A valine on an exposed strand lies at the heart of this site on GfaB, a glutathione-dependent formaldehyde-activating enzyme from an Alphaproteobacteria bacterium. Around it are lysines and backbone groups available for hydrogen bonding. The binder is an 81-residue minibinder. All structures and binding changes here are computed, not measured.

Target sequence: MKIKDLKLPLKGSCHCGVIKFKINTSLRDLRRCNCSICSRKGFVMGSAPIELLTIVSGKKFLSTYKWNTNIAEHYFCKICGINTHHKRRSNPNEYGFNIACIEGFEMSWIENAPYVDNTKMSLVDKNKSKIKK

Starting binder: GVAQLIRLVRRLIRRAKANGASQILIDLLEEQLEMAQELQRKFARASPGEMADHEEMLEMQEEIVAENEQQLERHIAQQNQ

Folding the sequences together gives this model.
């Protein structure tokens, strides 16, 4: 499906279908991040404000990997291992999410996603984020 | 509506346990029950501006429950081959 024809909310799932989530904003900010964890994950991500991404099924099967003084939080399905979303280091009020999880995904969505160089970014320099609900 | 969804999910939980469905499916159905009960409370307290959001969530939960029901029926059919 072409990105411009997607209807909100976007529907996402892991591979095995246990984790399901919705995103109430359009696919935007598509990118490949080259920081150490993102390069190992290898997927193209989009961005969504935290309040616009909601887990709608399988929350107890969502696992969290935390590192770097618990600022970085990466979520994945503990059944199939697919990473679904994460808290962004550069903007703690947003999730990055795996666009391959979105219903209607086509490989054409990732062909032109730019690389973003985050190998030199320190979370210590970014730890002034708001700590609010 | 939400009351009908709650009754359906309770029936599916009983049926899943009686037919030895996977613990993953049983856990998902039990989570769906909790979410439906919370959604029922949200409808009871909703302002007019919140009703559309709650209706959207109800539709999504109905779709997910229907998928889980189909998974259960496939499981039962495999046992009865």
């Amino acid at each position: 499906m072409k990105i411009k024809d997607l209807k909100l909310p976007l529907k996402g799932s892991c591979h095995c279908g246990v984790i399901k989530f919705k995103i109430n904003t359009s696919l935007r900010d598509l990118r490949r991040c080259n920081c150490s964890i993102c390069s190992r994950k290898g997927f193209v991500m989009g961005s969504a404000p935290i309040e616009l991404l909601t887990i709608v099924s399988g929350k107890k099967f969502l696992s969290t990997y935390k590192w770097n003084t618990n600022i970085a939080e990466h979520y994945f399905c503990k059944i199939c291992g697919i990473n679904t979303h994460h808290k962004r280091r550069s903007n703690p009020n947003e999730y990055g999410f795996n666009i391959a999880c979105i219903e209607g995904f086509e490989m054409s969505w990732i062909e032109n996603a730019p690389y973003v160089d985050n190998t030199k970014m320190s979370l210590v320099d970014k730890n002034k984020s708001k700590i609010k609900k | 509506g939400v009351a009908q969804l709650i009754r359906l999910v309770r029936r599916l939980i009983r049926r899943a346990k009686a037919n030895g469905a996977s613990q993953i499916l049983i856990d998902l159905l039990e989570e769906q029950l909790e979410m439906a009960q919370e959604l029922q409370r949200k409808f009871a307290r909703a302002s007019p501006g919140e009703m559309a959001d709650h209706e959207e969530m109800l539709e999504m939960q109905e779709e997910i429950v229907a998928e889980n029901e189909q998974q259960l029926e496939r499981h039962i059919a495999q046992q009865n081959q």

That valine, target V56, initially touches binder M35 on helix 2 and M57, M60 and I64 on helix 3. Binder E56, E63 and E67 form salt bridges with target K22, K11 and K20, respectively, while binder E31 holds the backbone of the target loop beginning at G58. Every mutation is made in the binder, on the best design so far, called the baseline.

## Variant 1

Can M35->R with N68->R be regarded as beneficial for engaging the target?

Prediction: Yes, modelled binding improves. Where M35 only leaned against target V56, arginine keeps that contact and hydrogen bonds to the backbone of I55 and V56. Binder N68 had no steady partner, but R68 bonds to target S57 and the backbone of G17 and V18. Long hydrogen-bond donors probably suit these exposed carbonyls, outweighing the bonds lost by binder Q32 and Q61. Neither mutation can be credited alone, and both enter the baseline.

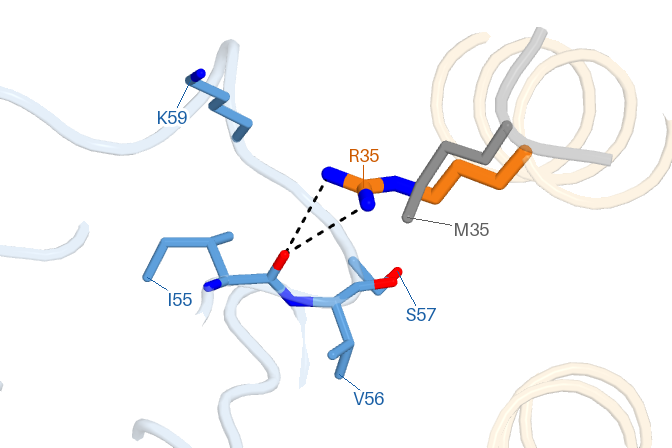
M35->R beside target I55, V56 and S57, with the old side chain gray, the new one orange and target residues blue. In every panel, a dashed line is a polar contact in that particular model; only those that persist from model to model count as bonds in the text.

## Variant 2

A colleague expects R35->Q with M60->Q to bind more poorly than the baseline. Is that so?

Prediction: Yes, computed binding is far weaker. Q35 keeps a backbone hydrogen bond to target V56 but loses I55. On helix 3, Q60 hydrogen bonds to target K22, which methionine rested against, and touches V56. Binder E56 also loses its hold on target P9 and K22, so the disturbance may extend beyond the mutated positions.

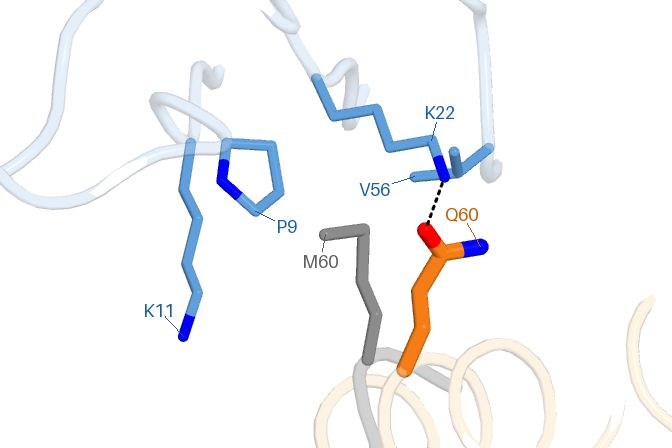
M60->Q near target P9, K11, K22 and V56.

## Variant 3

Does E31->Q with R35->H bring about stronger binding than the baseline's?

Prediction: No, expected binding weakens sharply, and the binder cannot be placed reliably. Both original helix 2 residues held target backbone, E31 at G58 and K59, and R35 at I55 and V56. Neutral glutamine may accept the loop's hydrogen bonds less well than a carboxylate, and histidine lacks arginine's flexibility.

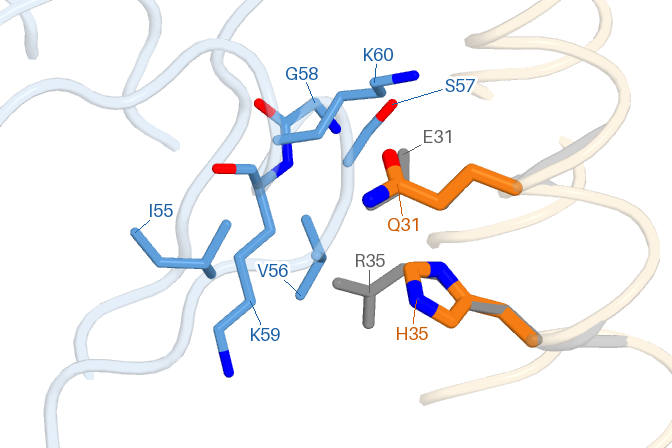
E31->Q and R35->H overlaid on the baseline pose, along target I55 through K60.

## Variant 4

Is binding gained or reduced with E56->D and R68->M?

Prediction: Greatly reduced in the model, with no dependable bound arrangement. Aspartate keeps the charge of E56 but has less reach toward target P9 and K22. Methionine cannot donate the hydrogen bonds that R68 made to target G17, V18 and S57, a plausible part of the loss.

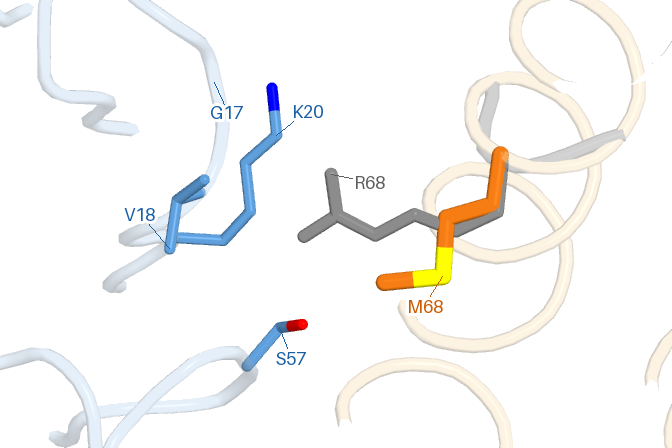
R68->M overlaid on the baseline pose, near target G17, V18 and S57.

## Variant 5

Can P48->A with M60->Y be considered helpful for binding?

Prediction: No, the pair is predicted to be strongly detrimental. Binder P48, on helix 3, had no lasting target contact, while M60 lay against target K22. Removing proline could alter the helix, or tyrosine could fit poorly among its present neighbours. The variant's placement is too uncertain for contacts to decide.

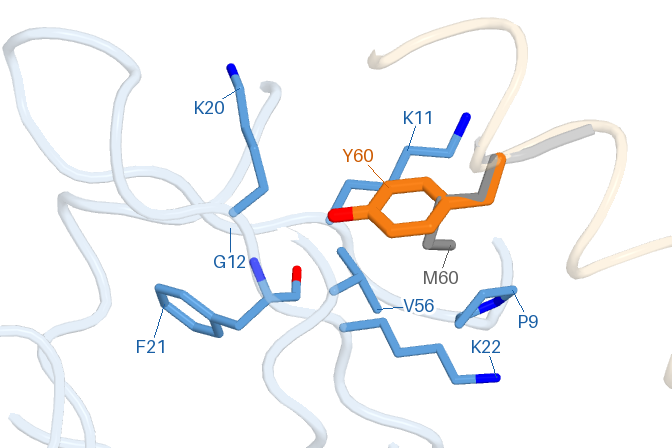
M60->Y overlaid on the baseline pose, near target K11, F21, K22 and V56.

## Variant 6

Is a colleague justified in thinking that I64->F with E67->D binds more poorly than the baseline?

Prediction: Yes, modelled binding falls steeply, and no trustworthy complex emerges. I64 nestled among target K20, V56 and S57, where a phenyl ring may be too bulky. Aspartate also shortens the side chain that formed the salt bridge to target K20.

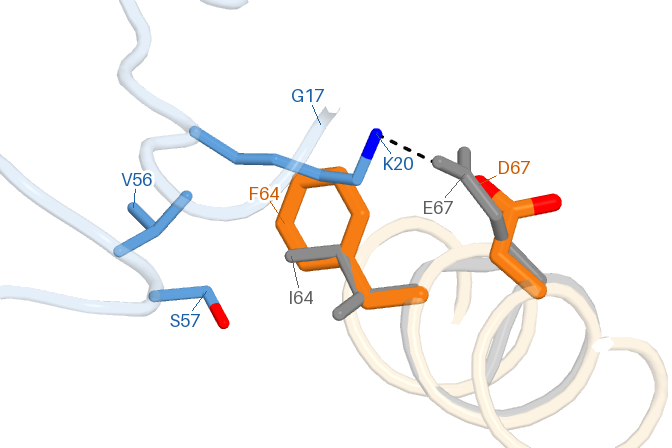
I64->F and E67->D near target G17, K20, V56 and S57.

## Variant 7

Does E56->L with R68->I produce stronger binding?

Prediction: No, computed binding is much weaker. L56 still touches target P9 but cannot pair with K22, and I68 gives up arginine's bonds to target G17, V18 and S57. Binder Q32 gains hydrogen bonds to target V56 and S57, apparently too little to offset replacing polar groups with hydrocarbon at both ends of helix 3's contact surface.

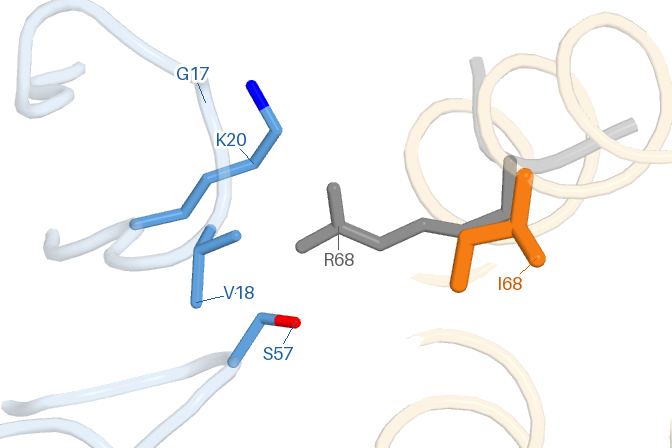
R68->I near target G17, V18, K20 and S57.

## Variant 8

Is binding gained or reduced with E63->R and R68->A?

Prediction: Expected binding is heavily reduced, leaving the binder's position unresolved. Arginine puts a positive charge where E63 paired with target K11, which probably turns attraction into repulsion. Alanine, meanwhile, has nothing to offer the target backbone at G17 and V18.

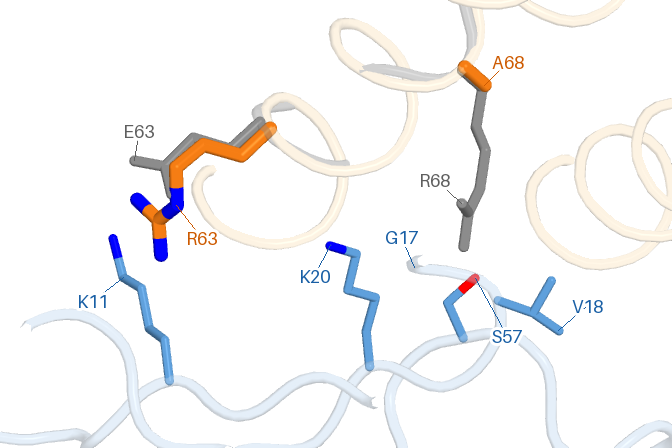
R68->A and E63->R overlaid on the baseline pose, near target K11, G17, V18 and S57.

## Variant 9

Can R35->N with E67->Y be regarded as beneficial?

Prediction: No, it is inconsequential, with predicted binding about the same. N35 retains a backbone hydrogen bond to target V56, though not to I55. Y67 exchanges the salt bridge to target K20 for packing against K20 and G17. Binder E56 gains a bond to target N24, while binder M57 leaves target K22. Gains and losses may cancel, so neither R35 nor E67 appears indispensable. The baseline stays variant 1.

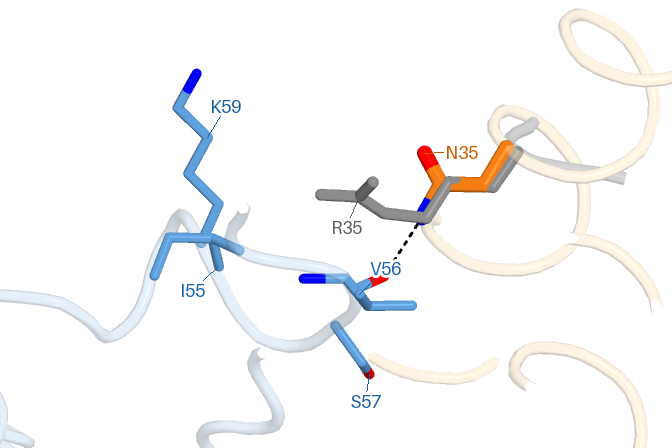
R35->N beside target I55, V56, S57 and K59.

## Variant 10

A colleague suspects that R35->K with E56->K weakens binding. Do you agree?

Prediction: Yes, the computed loss is large. K35 only grazes target I55 and V56, suggesting that positive charge alone cannot replace arginine's hydrogen bonds. K56 loses steady contact with target P9 and K22, perhaps because that target lysine repels it.

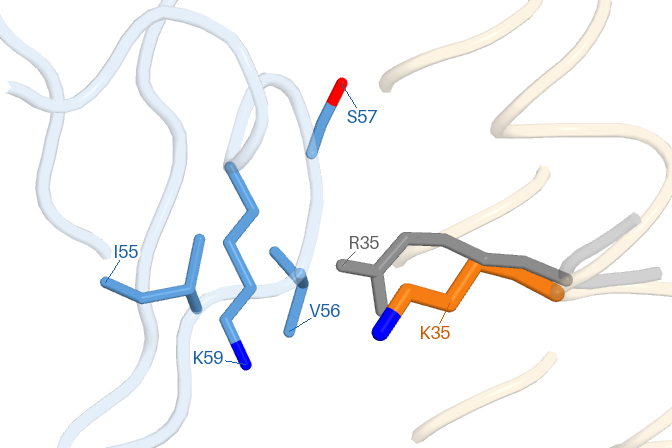
R35->K beside target I55, V56, S57 and K59.

## Variant 11

Does E56->Y with R68->E strengthen binding over the baseline?

Prediction: No, modelled binding weakens greatly. Y56 rests on target P9 without the salt bridge to K22, and E68 merely brushes target S57. A carboxylate cannot donate hydrogen bonds to backbone carbonyls, which likely explains the loss of target G17 and V18. Binder M57 also slips off target V56.

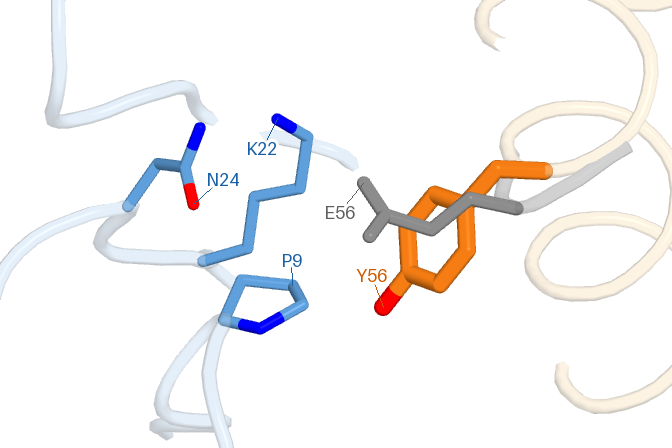
E56->Y near target P9, K22 and N24.

## Variant 12

Is binding gained or reduced with R35->M and M57->E?

Prediction: Reduced, by a wide computed margin. Restoring methionine keeps contact with target V56 but forfeits the backbone hydrogen bonds. E57 abandons methionine's packing against target K22 and V56 and forms no salt bridge, while binder E56 loses target P9 and K22. A nearby lysine seems no guarantee that an added acid will find a partner.

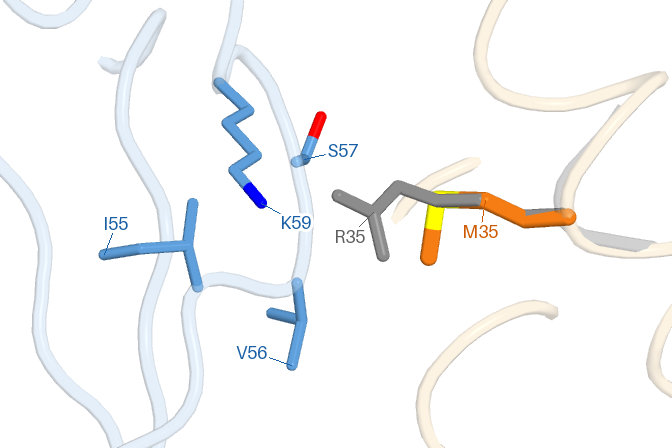
R35->M beside target I55, V56, S57 and K59.

## Variant 13

Can M57->W with M60->D be counted as beneficial?

Prediction: No, it is expected to be highly detrimental, and no credible docking is found. Both methionines lay against target K22, with M57 also touching V56. A rigid indole and a short, charged aspartate may be unable to follow that surface as flexible nonpolar chains do.

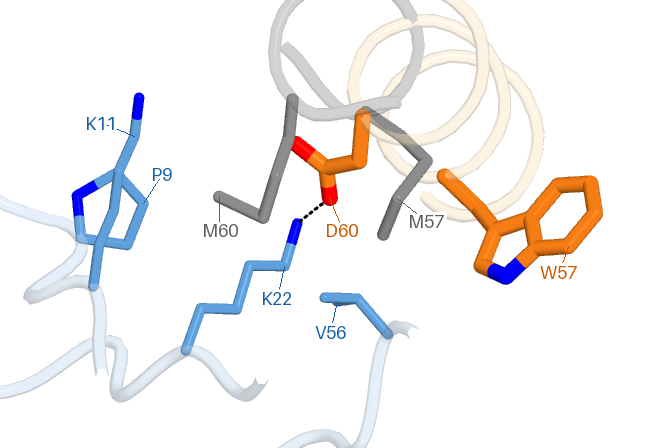
M60->D and M57->W near target P9, K11, K22 and V56.

## Variant 14

A colleague expects E56->Q with M60->Y to bind more poorly than the baseline. Is that so?

Prediction: No, it is predicted to bind more strongly. Q56 stays against target P9 and replaces the salt bridge with hydrogen bonds to K22 and N24. Whereas M60 touched only target K22, Y60 spreads across K11, F21, K22 and V56 and hydrogen bonds to the F21 backbone. Binder Q32 also gains bonds to target V56 and S57.

Tyrosine's broad ring and polar tip appear to suit these strands. Yet the same mutation fared badly alongside P48->A, so either that partner was harmful or Y60 needs Q56. Both mutations are carried into the new baseline, joining R35 and R68.

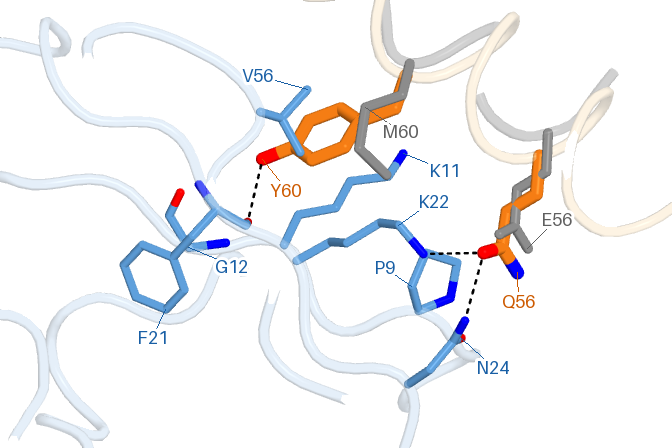
M60->Y and E56->Q among target P9, K11, F21, K22, N24 and V56.

## Variant 15

Does E31->N with Q56->L bring about stronger binding than the new baseline's?

Prediction: No, computed binding drops sharply, with no reliable placement. Asparagine is shorter than E31 and uncharged, so it may miss the backbone of target G58 and K59. Leucine cannot reproduce glutamine's hydrogen bonds to target K22 and N24.

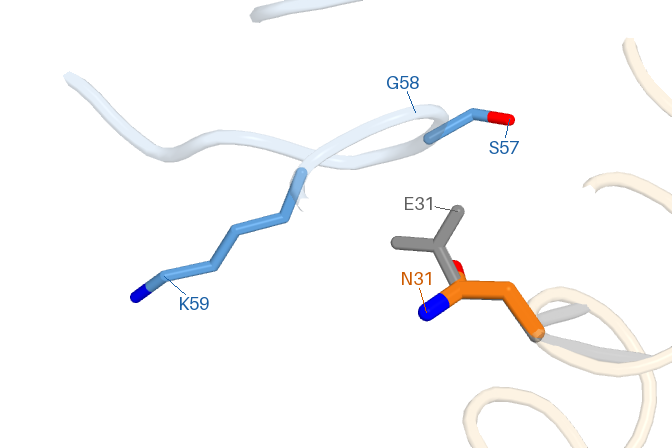
E31->N overlaid on the baseline pose, beside target S57, G58 and K59.

## Variant 16

Is binding gained or reduced with E31->A and E63->R?

Prediction: Severely reduced in the model, and the bound geometry is uncertain. Alanine removes the carboxylate that held target G58 and K59, while arginine reverses the charge facing target K11. Either could be responsible, as neither is tested alone.

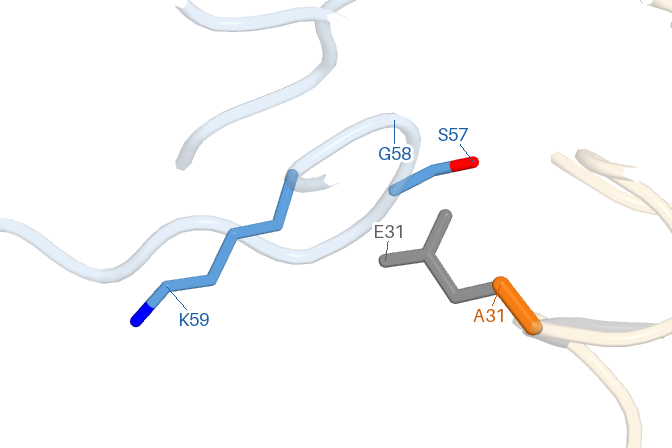
E31->A overlaid on the baseline pose, beside target S57, G58 and K59.

## Variant 17

Can E63->N with I64->V be regarded as beneficial?

Prediction: No, expected binding suffers greatly, and no convincing complex is obtained. Asparagine cannot form the salt bridge to target K11, and valine offers less surface than isoleucine to target K20, V56 and S57. Even modest trimming of this part of helix 3 seems costly when combined with a loss of charge.

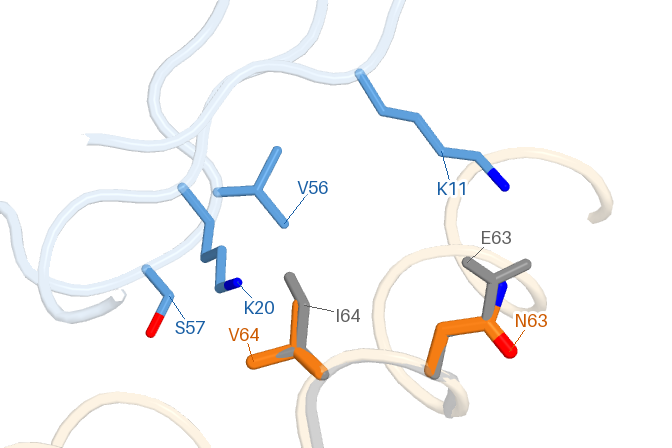
I64->V and E63->N overlaid on the baseline pose, near target K11, K20, V56 and S57.

## Variant 18

Is it true, as a colleague thinks, that Q56->Y with I64->Q binds more poorly?

Prediction: Yes, modelled binding is far poorer, without a well-defined position on the target. Tyrosine replaces the amide that bonded to target K22 and N24. Glutamine brings a polar group to isoleucine's place against target K20, V56 and S57, where burying it may be unfavourable.

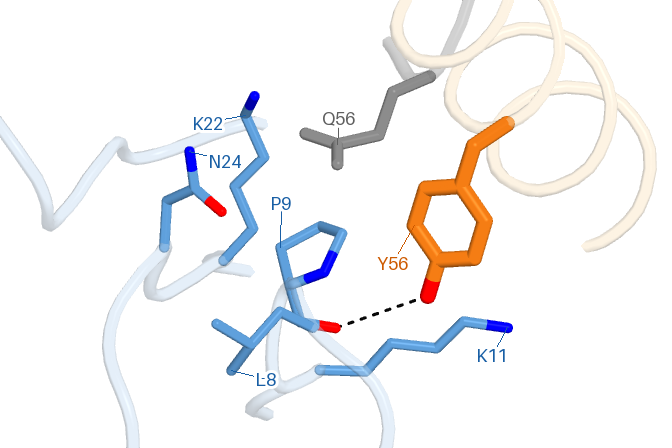
Q56->Y near target L8, P9, K22 and N24.

## Variant 19

Does Q56->R with Y60->R give stronger binding than the baseline?

Prediction: No, predicted binding is much weaker, and the binder cannot be located with confidence. The pair removes the amide bonded to target K22 and N24 and the ring covering K11, F21, K22 and V56. The arginines probably also meet repulsion from those target lysines.

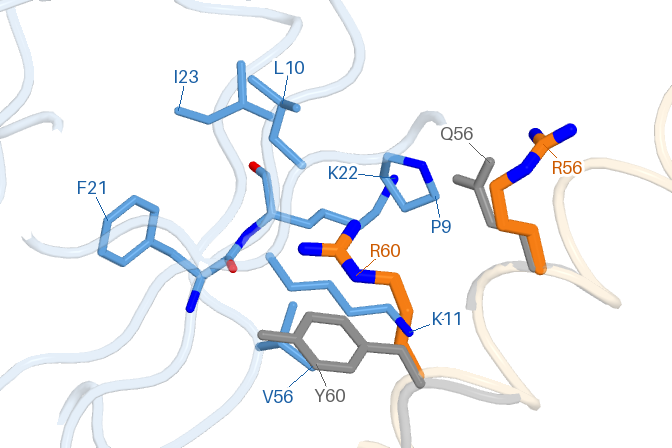
Y60->R and Q56->R overlaid on the baseline pose, near target P9, K11, F21, K22 and V56.

## What the target wants

The best design is variant 14, which carries M35->R, E56->Q, M60->Y and N68->R. It is predicted to bind better than the starting design, with a confidently modelled interface.

Final binder: GVAQLIRLVRRLIRRAKANGASQILIDLLEEQLERAQELQRKFARASPGEMADHEQMLEYQEEIVAEREQQLERHIAQQNQ

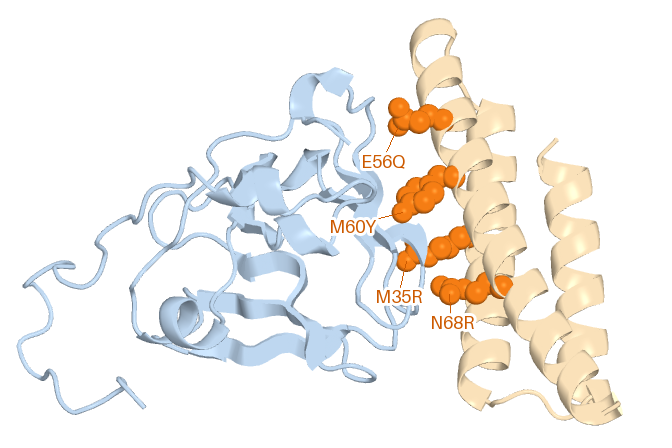
The whole final complex, with the target pale blue, the binder pale orange and side chains that differ from the start as orange spheres.

The predictions favor a binder that covers target V56 with nonpolar side chains and hydrogen bonds to the exposed backbone around it. Because the mutations come in pairs, each positional preference is an inference.

On binder helix 2, they favor glutamate at 31 for the target's G58 and K59 backbone, and a hydrogen-bond donor at 35 for the V56 backbone. Arginine serves there, and asparagine is comparable when paired with Y67. Binder I24, D27 and L28 cover the area around target F61, but their importance is untested.

On helix 3, they favor methionine at 57 and isoleucine at 64 against target V56, and glutamine at 56 together with tyrosine at 60 around target K22. Glutamate at 63 answers target K11, and arginine at 68 reaches the backbone of target G17 and V18. Binder position 67 appears more permissive, meeting target K20 by either charge or packing.

The changes to avoid, on these predictions, are positive charges at binder 56, 60 or 63, loss of the carboxylate at 31 or the donor at 68, and side chains of different size or polarity at 57 and 64.